# Side-chain swaps in a minibinder against UPF0234 protein C0617_11405

Target, the bacterial UPF0234 protein C0617_11405: MPSFDIVSKADMQEVDNAVNQTSKEIAQRYDFKGTHNEIALEEDSILLLGADDYKLDAMIDVLKGKLVRRSVSPKCLDFGKKEPASGGAVRQRVAIVQGVSKEKGKEIVKIVKETKIKVQAQIMEDQVRVTGKKIDDLQEVMGLLKKKDLGIELQFVNMRS

Starting binder, 63 residues: DDEEDEEELAAFARYVREVIRSGDKEDIRFALVYLKHWLRKHRDNPRVARRLRELMRALERAQ

Modelled complex:
Amino acid sequence: MPSFDIVSKADMQEVDNAVNQTSKEIAQRYDFKGTHNEIALEEDSILLLGADDYKLDAMIDVLKGKLVRRSVSPKCLDFGKKEPASGGAVRQRVAIVQGVSKEKGKEIVKIVKETKIKVQAQIMEDQVRVTGKKIDDLQEVMGLLKKKDLGIELQFVNMRS
Amino acid sequence: DDEEDEEELAAFARYVREVIRSGDKEDIRFALVYLKHWLRKHRDNPRVARRLRELMRALERAQ
């Protein structure tokens, strides 16, 4: 029976690439000259150090731009608290959100049911599987879900006839 | 180039020493993450890698 999977996975290689590009830009930009700033990825968290709150926010804006150019939605970013650091600096941990939570899965199932398209949505551990008799119905559901703002980035994968 | 890398390394080394002097455990934890990133960035330069490993040992002793 035709099916596809709804997943929410950040491409961690592209995230790492975006972090490296951000680091390079910050090192060369005039408005960061004479200040010490750091950005690095550890596992699924981005750790930022800004010389001050303004510099930290500017680094985040640069990072978001690099992510978008690499087709990684900034919606995957979960911002931790800004904390004071040594020397008057500000540090912040930004987690990369992975997978479809149970709560988001239930929301997706509700949306699919509300379409009244003849498909079934099944919550699995960290994804949702959509099955139906007609590929056109699956494609229609996929299109409608792409238009919804669920607060997380979705990918539609494993299309099967 | 090598000269720009040396200036950047010097600034990073000053930051690491400041963090060690502060004794702030969370700052030390973050600095170790940045240092691992620096080691990865400079893995093809043995002189820089040696200096970074010295800084790493100093940070680890301060944990």

The site on the target centered on strands carrying E38, A40, E42, L47, L49, S86 and R91, flanked by loop residue H36 and helix residue D16. The binder faced it with helices 1 and 2. All structures and binding effects here were computed, and nothing was measured. Each step started from the best design so far, and swaps always refer to the binder.

## Step 1: K41L

K41, on helix 2, had no consistent contact with the target. The K41L variant was predicted to perform better than the starting design and was carried forward.

L41 stayed clear of the target too, although binder Y15 picked up target S86. The contacts offered no direct explanation; leucine may have steadied the helix.

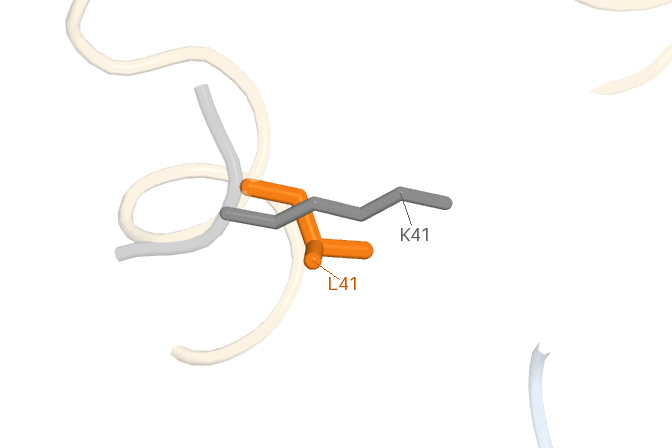
K41L has no target residue close enough to draw; close-ups show old side chains in gray, new ones in orange and target residues in blue. Dashes in these pictures mark polar contacts in a single prediction; the discussion ignores those that don't recur across predictions.

## Step 2: F30V and V33A

On helix 2, F30 lay against target L47, R91 and Q92, and V33 against target E42 and L47. The short version: likely much worse binding, so the pair was dropped.

The complex could not be modelled reliably. Shrinking both side chains probably left target L47 poorly covered, though neither swap could be blamed alone.

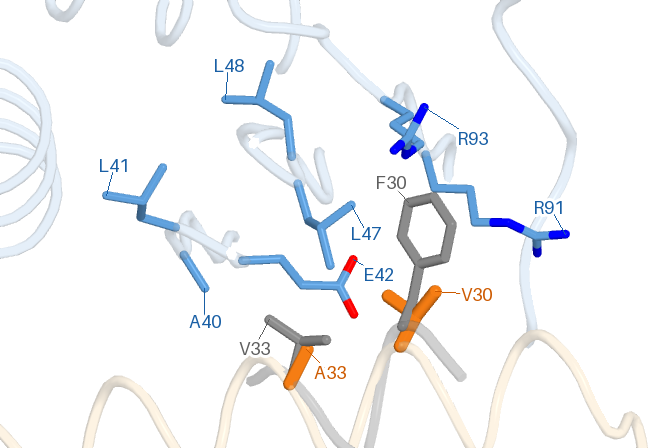
F30V and V33A, with target E42, L47 and R91.

## Step 3: V19Q

V19, on helix 1, only grazed target S86. The binder with V19Q was a weaker predicted hit than the best design so far and was discarded.

Q19 found no lasting partner. Binder H37 gained hydrogen bonds, but binder Y15 and S22 both lost target S86. The longer, polar side chain may have unsettled that edge of the interface.

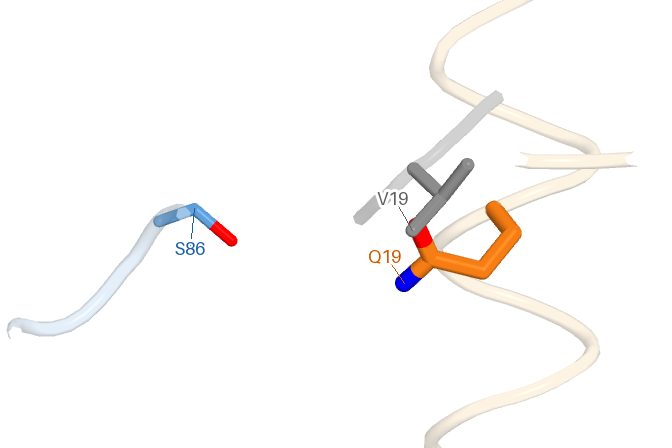
V19Q, with target S86.

## Step 4: Y34A

Y34, on helix 2, rested on target E38, L47 and L49 and hydrogen-bonded to the backbone of L48 and L49. Against the target, Y34A was predicted to perform far worse than the best design so far and was not kept.

A34 reached only target E38. Binder F30 picked up target L48 and L49, but that apparently could not replace a ring covering the leucines.

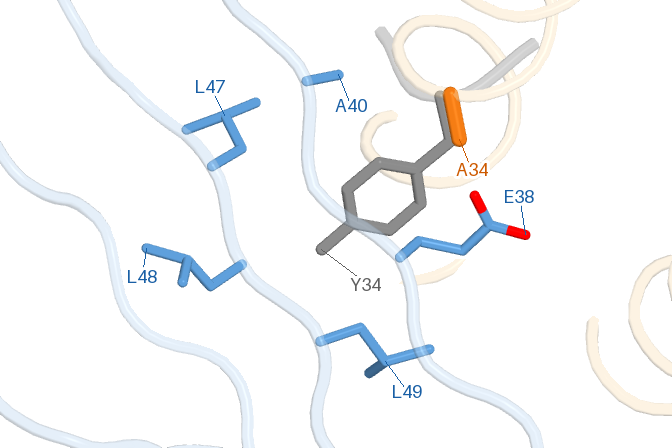
Y34A, with target E38, L47, L48 and L49.

## Step 5: F12S and V33A

F12, on helix 1, leaned on target E38, while V33 met target E42 and L47. In short, binding was likely much worse, and both swaps were set aside.

S12 lost contact, A33 only brushed its partners, and binder Y34 came off target L47. Lost nonpolar surface was a plausible cause, with each swap's share unknown.

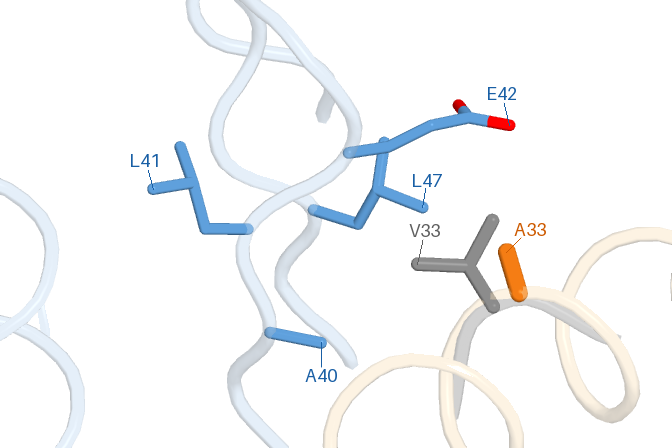
V33A, with target A40, E42 and L47.

## Step 6: F12W and R40K

F12 touched target E38, and R40, on helix 2, formed a salt bridge with target D16. This binder came out as a far weaker predicted hit, leaving the best design so far unchanged.

W12 reached target H36 as well as E38, but K40 hardly met D16. Lysine is shorter than arginine and may have bridged the gap poorly, or tryptophan may have been too bulky.

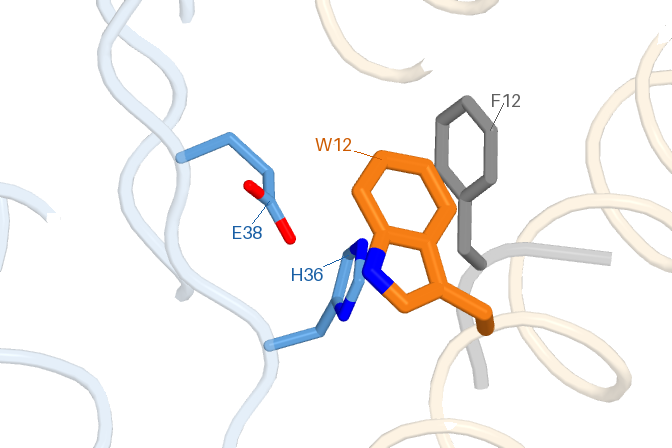
F12W, with target H36 and E38.

## Step 7: F30L

F30 sat against target L47, R91 and Q92. The F30L variant was predicted to perform worse than the best design so far and was dropped.

L30 held target L47 and R91 but lost Q92, and binder Y34 lost its hydrogen bond to the target L49 backbone. Being hydrophobic was apparently not enough: a broad, flat ring probably filled this spot better.

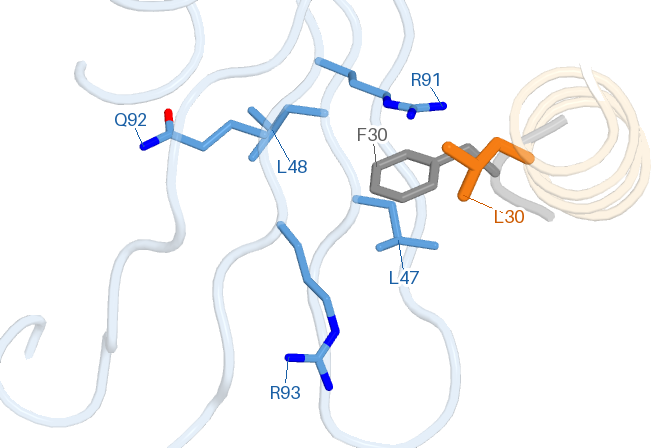
F30L, with target L47, R91 and Q92.

## Step 8: A11L and Y34D

A11, on helix 1, lightly touched target H36, while Y34 covered target E38, L47 and L49 and bonded to the strand backbone. The short version: likely much worse binding, and neither swap stayed.

No dependable binding pose emerged. Aspartate would put a negative charge among the target's leucines and near its E38, a plausible cause, though A11L could have contributed.

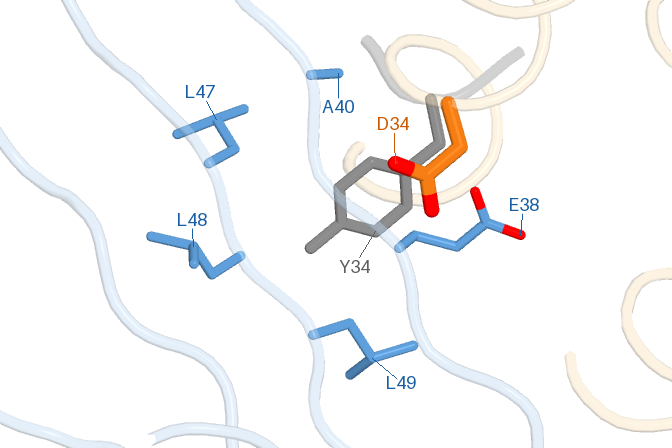
Y34D, with target E38, L47 and L49.

## Step 9: V33A and H37A

V33 touched target E42 and L47, and H37, a turn further along helix 2, rested on target A40. The double-alanine binder was a far weaker predicted hit and was discarded.

Its placement on the target was uncertain. Trimming neighboring turns together may have removed too much of the surface facing that strand.

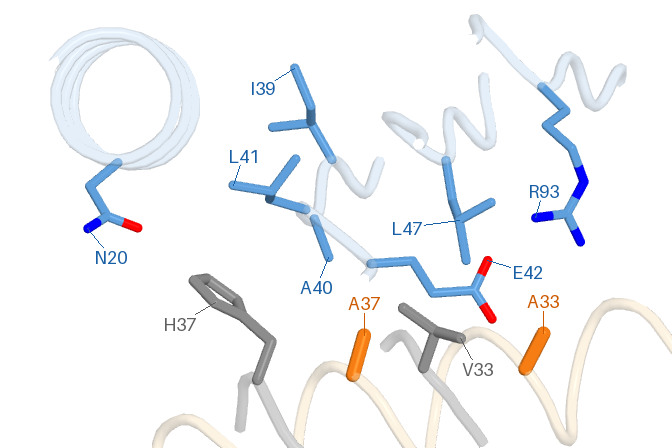
V33A and H37A, with target A40, E42 and L47.

## Step 10: F12L and Y34D

F12 lay on target E38, which Y34 also touched along with target L47 and L49. The variant was predicted to perform far worse than the best design so far and was not kept.

Again there was no trustworthy pose. Seeing this with a different companion swap strengthened the suspicion that aspartate did not suit position 34.

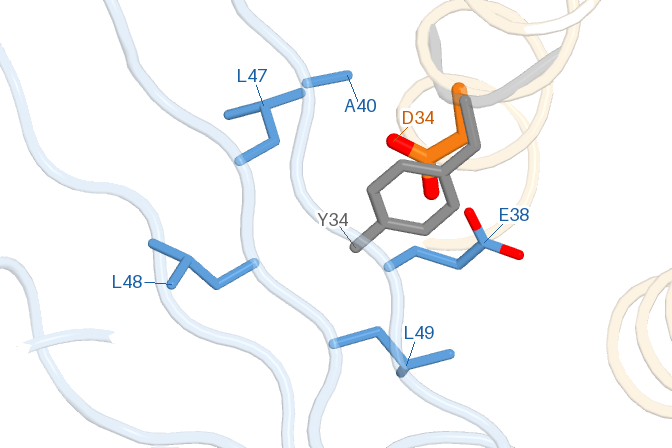
Y34D, overlaid on the earlier design's pose, with target E38, L47 and L49.

## Step 11: D27N and W38Y

On helix 2, D27 touched target A85, hydrogen-bonded to S86 and formed a salt bridge with R91. Binder W38 hydrogen-bonded to target E38. In short, there was likely no change in binding, and the best design so far stood.

N27 kept target A85 and hydrogen-bonded to R91, but lost S86. Y38 had no regular partner. Binder A11 and F12 settled against target H36, perhaps offsetting the lost polar contacts.

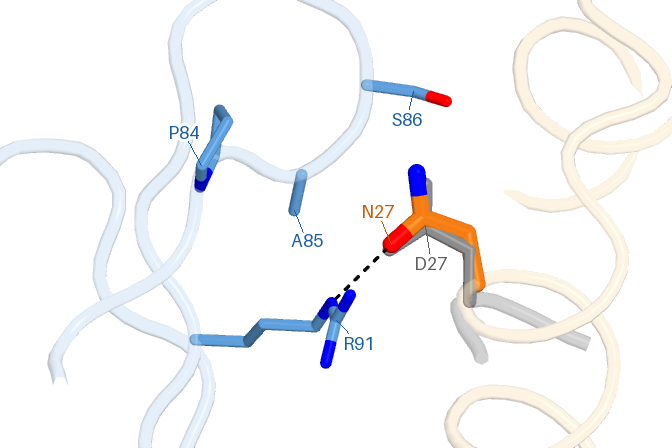
D27N, with target A85, S86 and R91.

## Step 12: D24W

D24, in the loop between helices 1 and 2, just reached target R91. The binder with D24W was a far weaker predicted hit and was dropped.

W24 lay against target A85, while binder Y15 lost target S86. The new contact may have been outweighed by putting bulk in a short loop and removing a negative charge near R91.

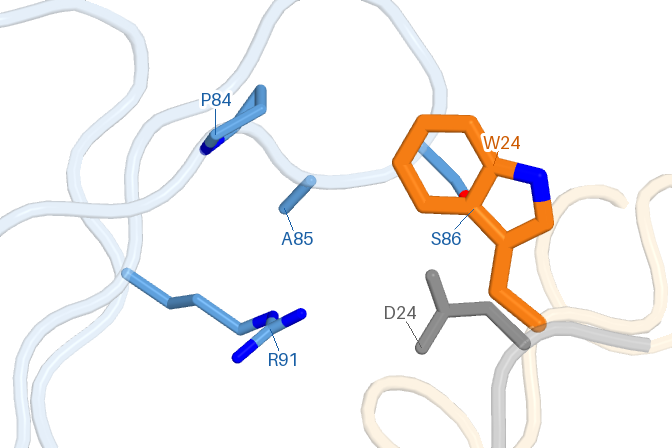
D24W, with target A85, S86 and R91.

## Step 13: Y15F and E18S

On helix 1, Y15 touched target H36, L49 and S86, and E18 also met S86. This variant was predicted to perform worse than the best design so far and was set aside.

F15 kept target H36 and L49, but neither new residue held S86. Losing reach and polar groups toward that serine probably mattered.

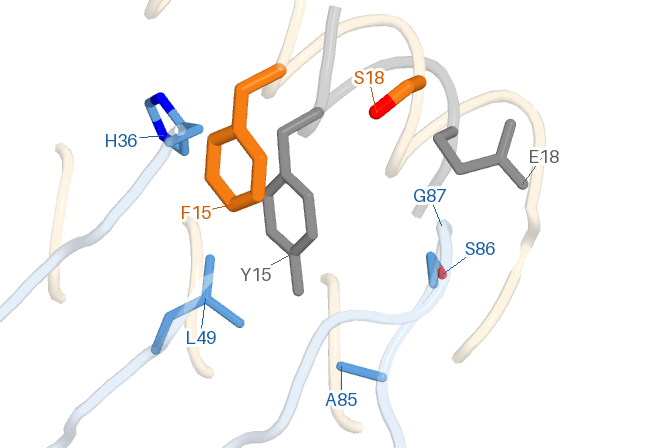
Y15F and E18S, with target H36, L49 and S86.

## Step 14: Y15F and V19L

Y15 spanned target H36, L49 and S86, and V19 skimmed S86. The short version: likely much worse binding, so neither was kept.

The model gave no convincing complex. The missing hydroxyl, crowding by leucine, or both could have disturbed the fit around target S86.

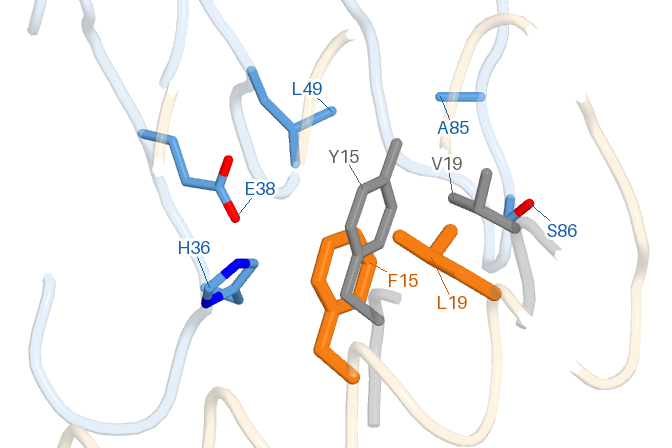
Y15F and V19L, with target H36, L49 and S86.

## Step 15: D24E and E26R

D24 was in marginal contact with target R91, and E26, early in helix 2, lay against it. This binder was a far weaker predicted hit and was discarded.

E24 lost contact, and R26 brought its positive charge close to target R91. Repulsion was a likely contributor, though the loop swap may also have hurt.

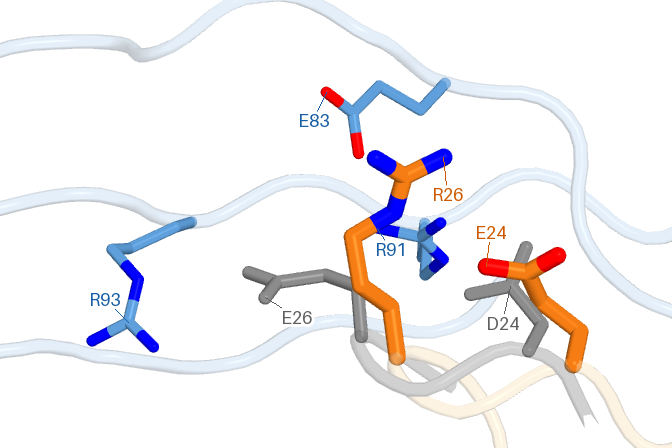
D24E and E26R, with target E83, R91 and R93.

## Step 16: E26V and V33A

E26 rested on target R91, and V33 on target E42 and L47. The variant was predicted to perform better than the best design so far, and both swaps were carried forward.

V26 still met target R91, A33 lightly touched target A40, E42 and L47, and binder A11 and F12 gained target H36. Valine may have suited the nonpolar stem of the arginine, but neither swap was tested alone. Since V33A was tolerated here, its earlier poor results probably depended on the accompanying swaps.

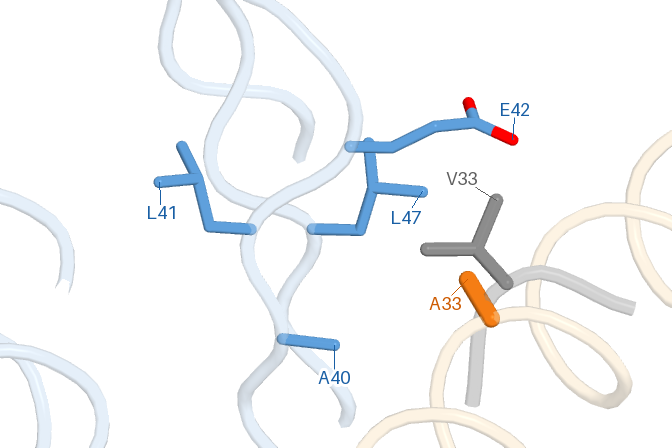
V33A, with target A40, E42 and L47.

## Step 17: V19T and F30R

V19 grazed target S86, and F30 now lay against target L47, R91 and R93. In short, binding was likely much worse, and the pair was dropped.

No reliable pose was found. Arginine would have traded the ring for a positive charge beside the target's own arginines, a plausible problem, although V19T remained a suspect too.

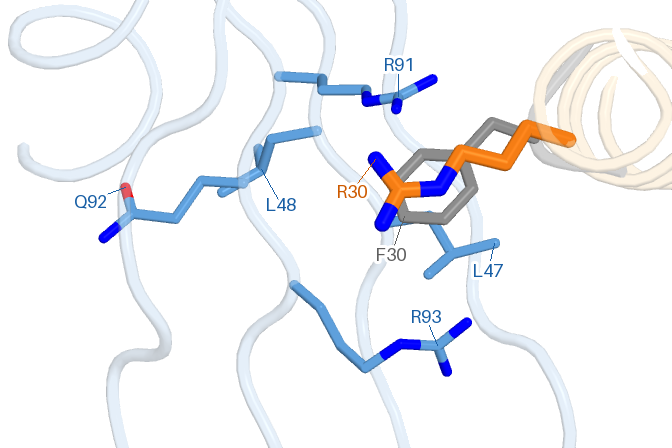
F30R, with target L47, R91 and R93.

## Step 18: Y15R and Y34F

Y15 touched target H36, L49 and S86. Y34 covered target E38 and L47 through L49, with hydrogen bonds to the L48 and L49 backbone. This binder was a stronger predicted hit than the best design so far, and both swaps were kept.

R15 held target H36 and L49 and hydrogen-bonded to the S86 backbone, though binder S22 lost its bond to S86. F34 gave up the backbone bonds but added target I39 and A40. This suggested that the ring mattered more than the hydroxyl at 34, and that a long side chain with a polar tip suited 15. The gain could not be divided between them.

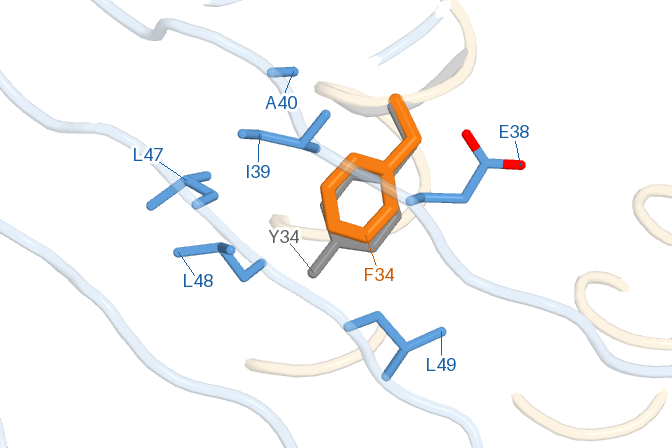
Y34F, with target E38, I39, A40, L47, L48 and L49.

## The best design

The best design overall combined Y15R, E26V, V33A, Y34F and K41L. It was predicted to bind far better than the start, with a confidently modelled interface.

Final sequence: DDEEDEEELAAFARRVREVIRSGDKVDIRFALAFLKHWLRLHRDNPRVARRLRELMRALERAQ

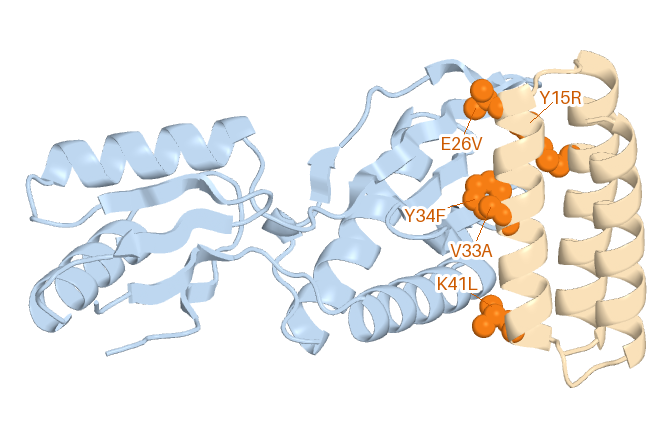
The final complex, with the target in pale blue, the binder in pale orange and side chains that differ from the start as orange spheres.

## What this target wants

The predictions favored aromatic rings at binder positions 30 and 34, covering the target strand from L47 to L49. Phenylalanine served at both, while every variant with a smaller or charged residue at either fared worse.

Around that core, they favored a long, polar-tipped residue at 15, reaching from target H36 and L49 to S86. Binder F12 on target H36 and E38, H37 on target A40, and R40 paired with target D16 also looked worth keeping, though each was changed only in a pair. Near target R91, the favored design had V26 with acidic D24 and D27, although a variant with neutral N27 scored about as well. Away from the interface, leucine was preferred to lysine at 41.

The predictions argued against positive charge facing target R91 and R93, aspartate among the target's leucines, bulk at binder position 24, replacing binder V19, and trimming position 33 together with another contact residue at 12, 30 or 37.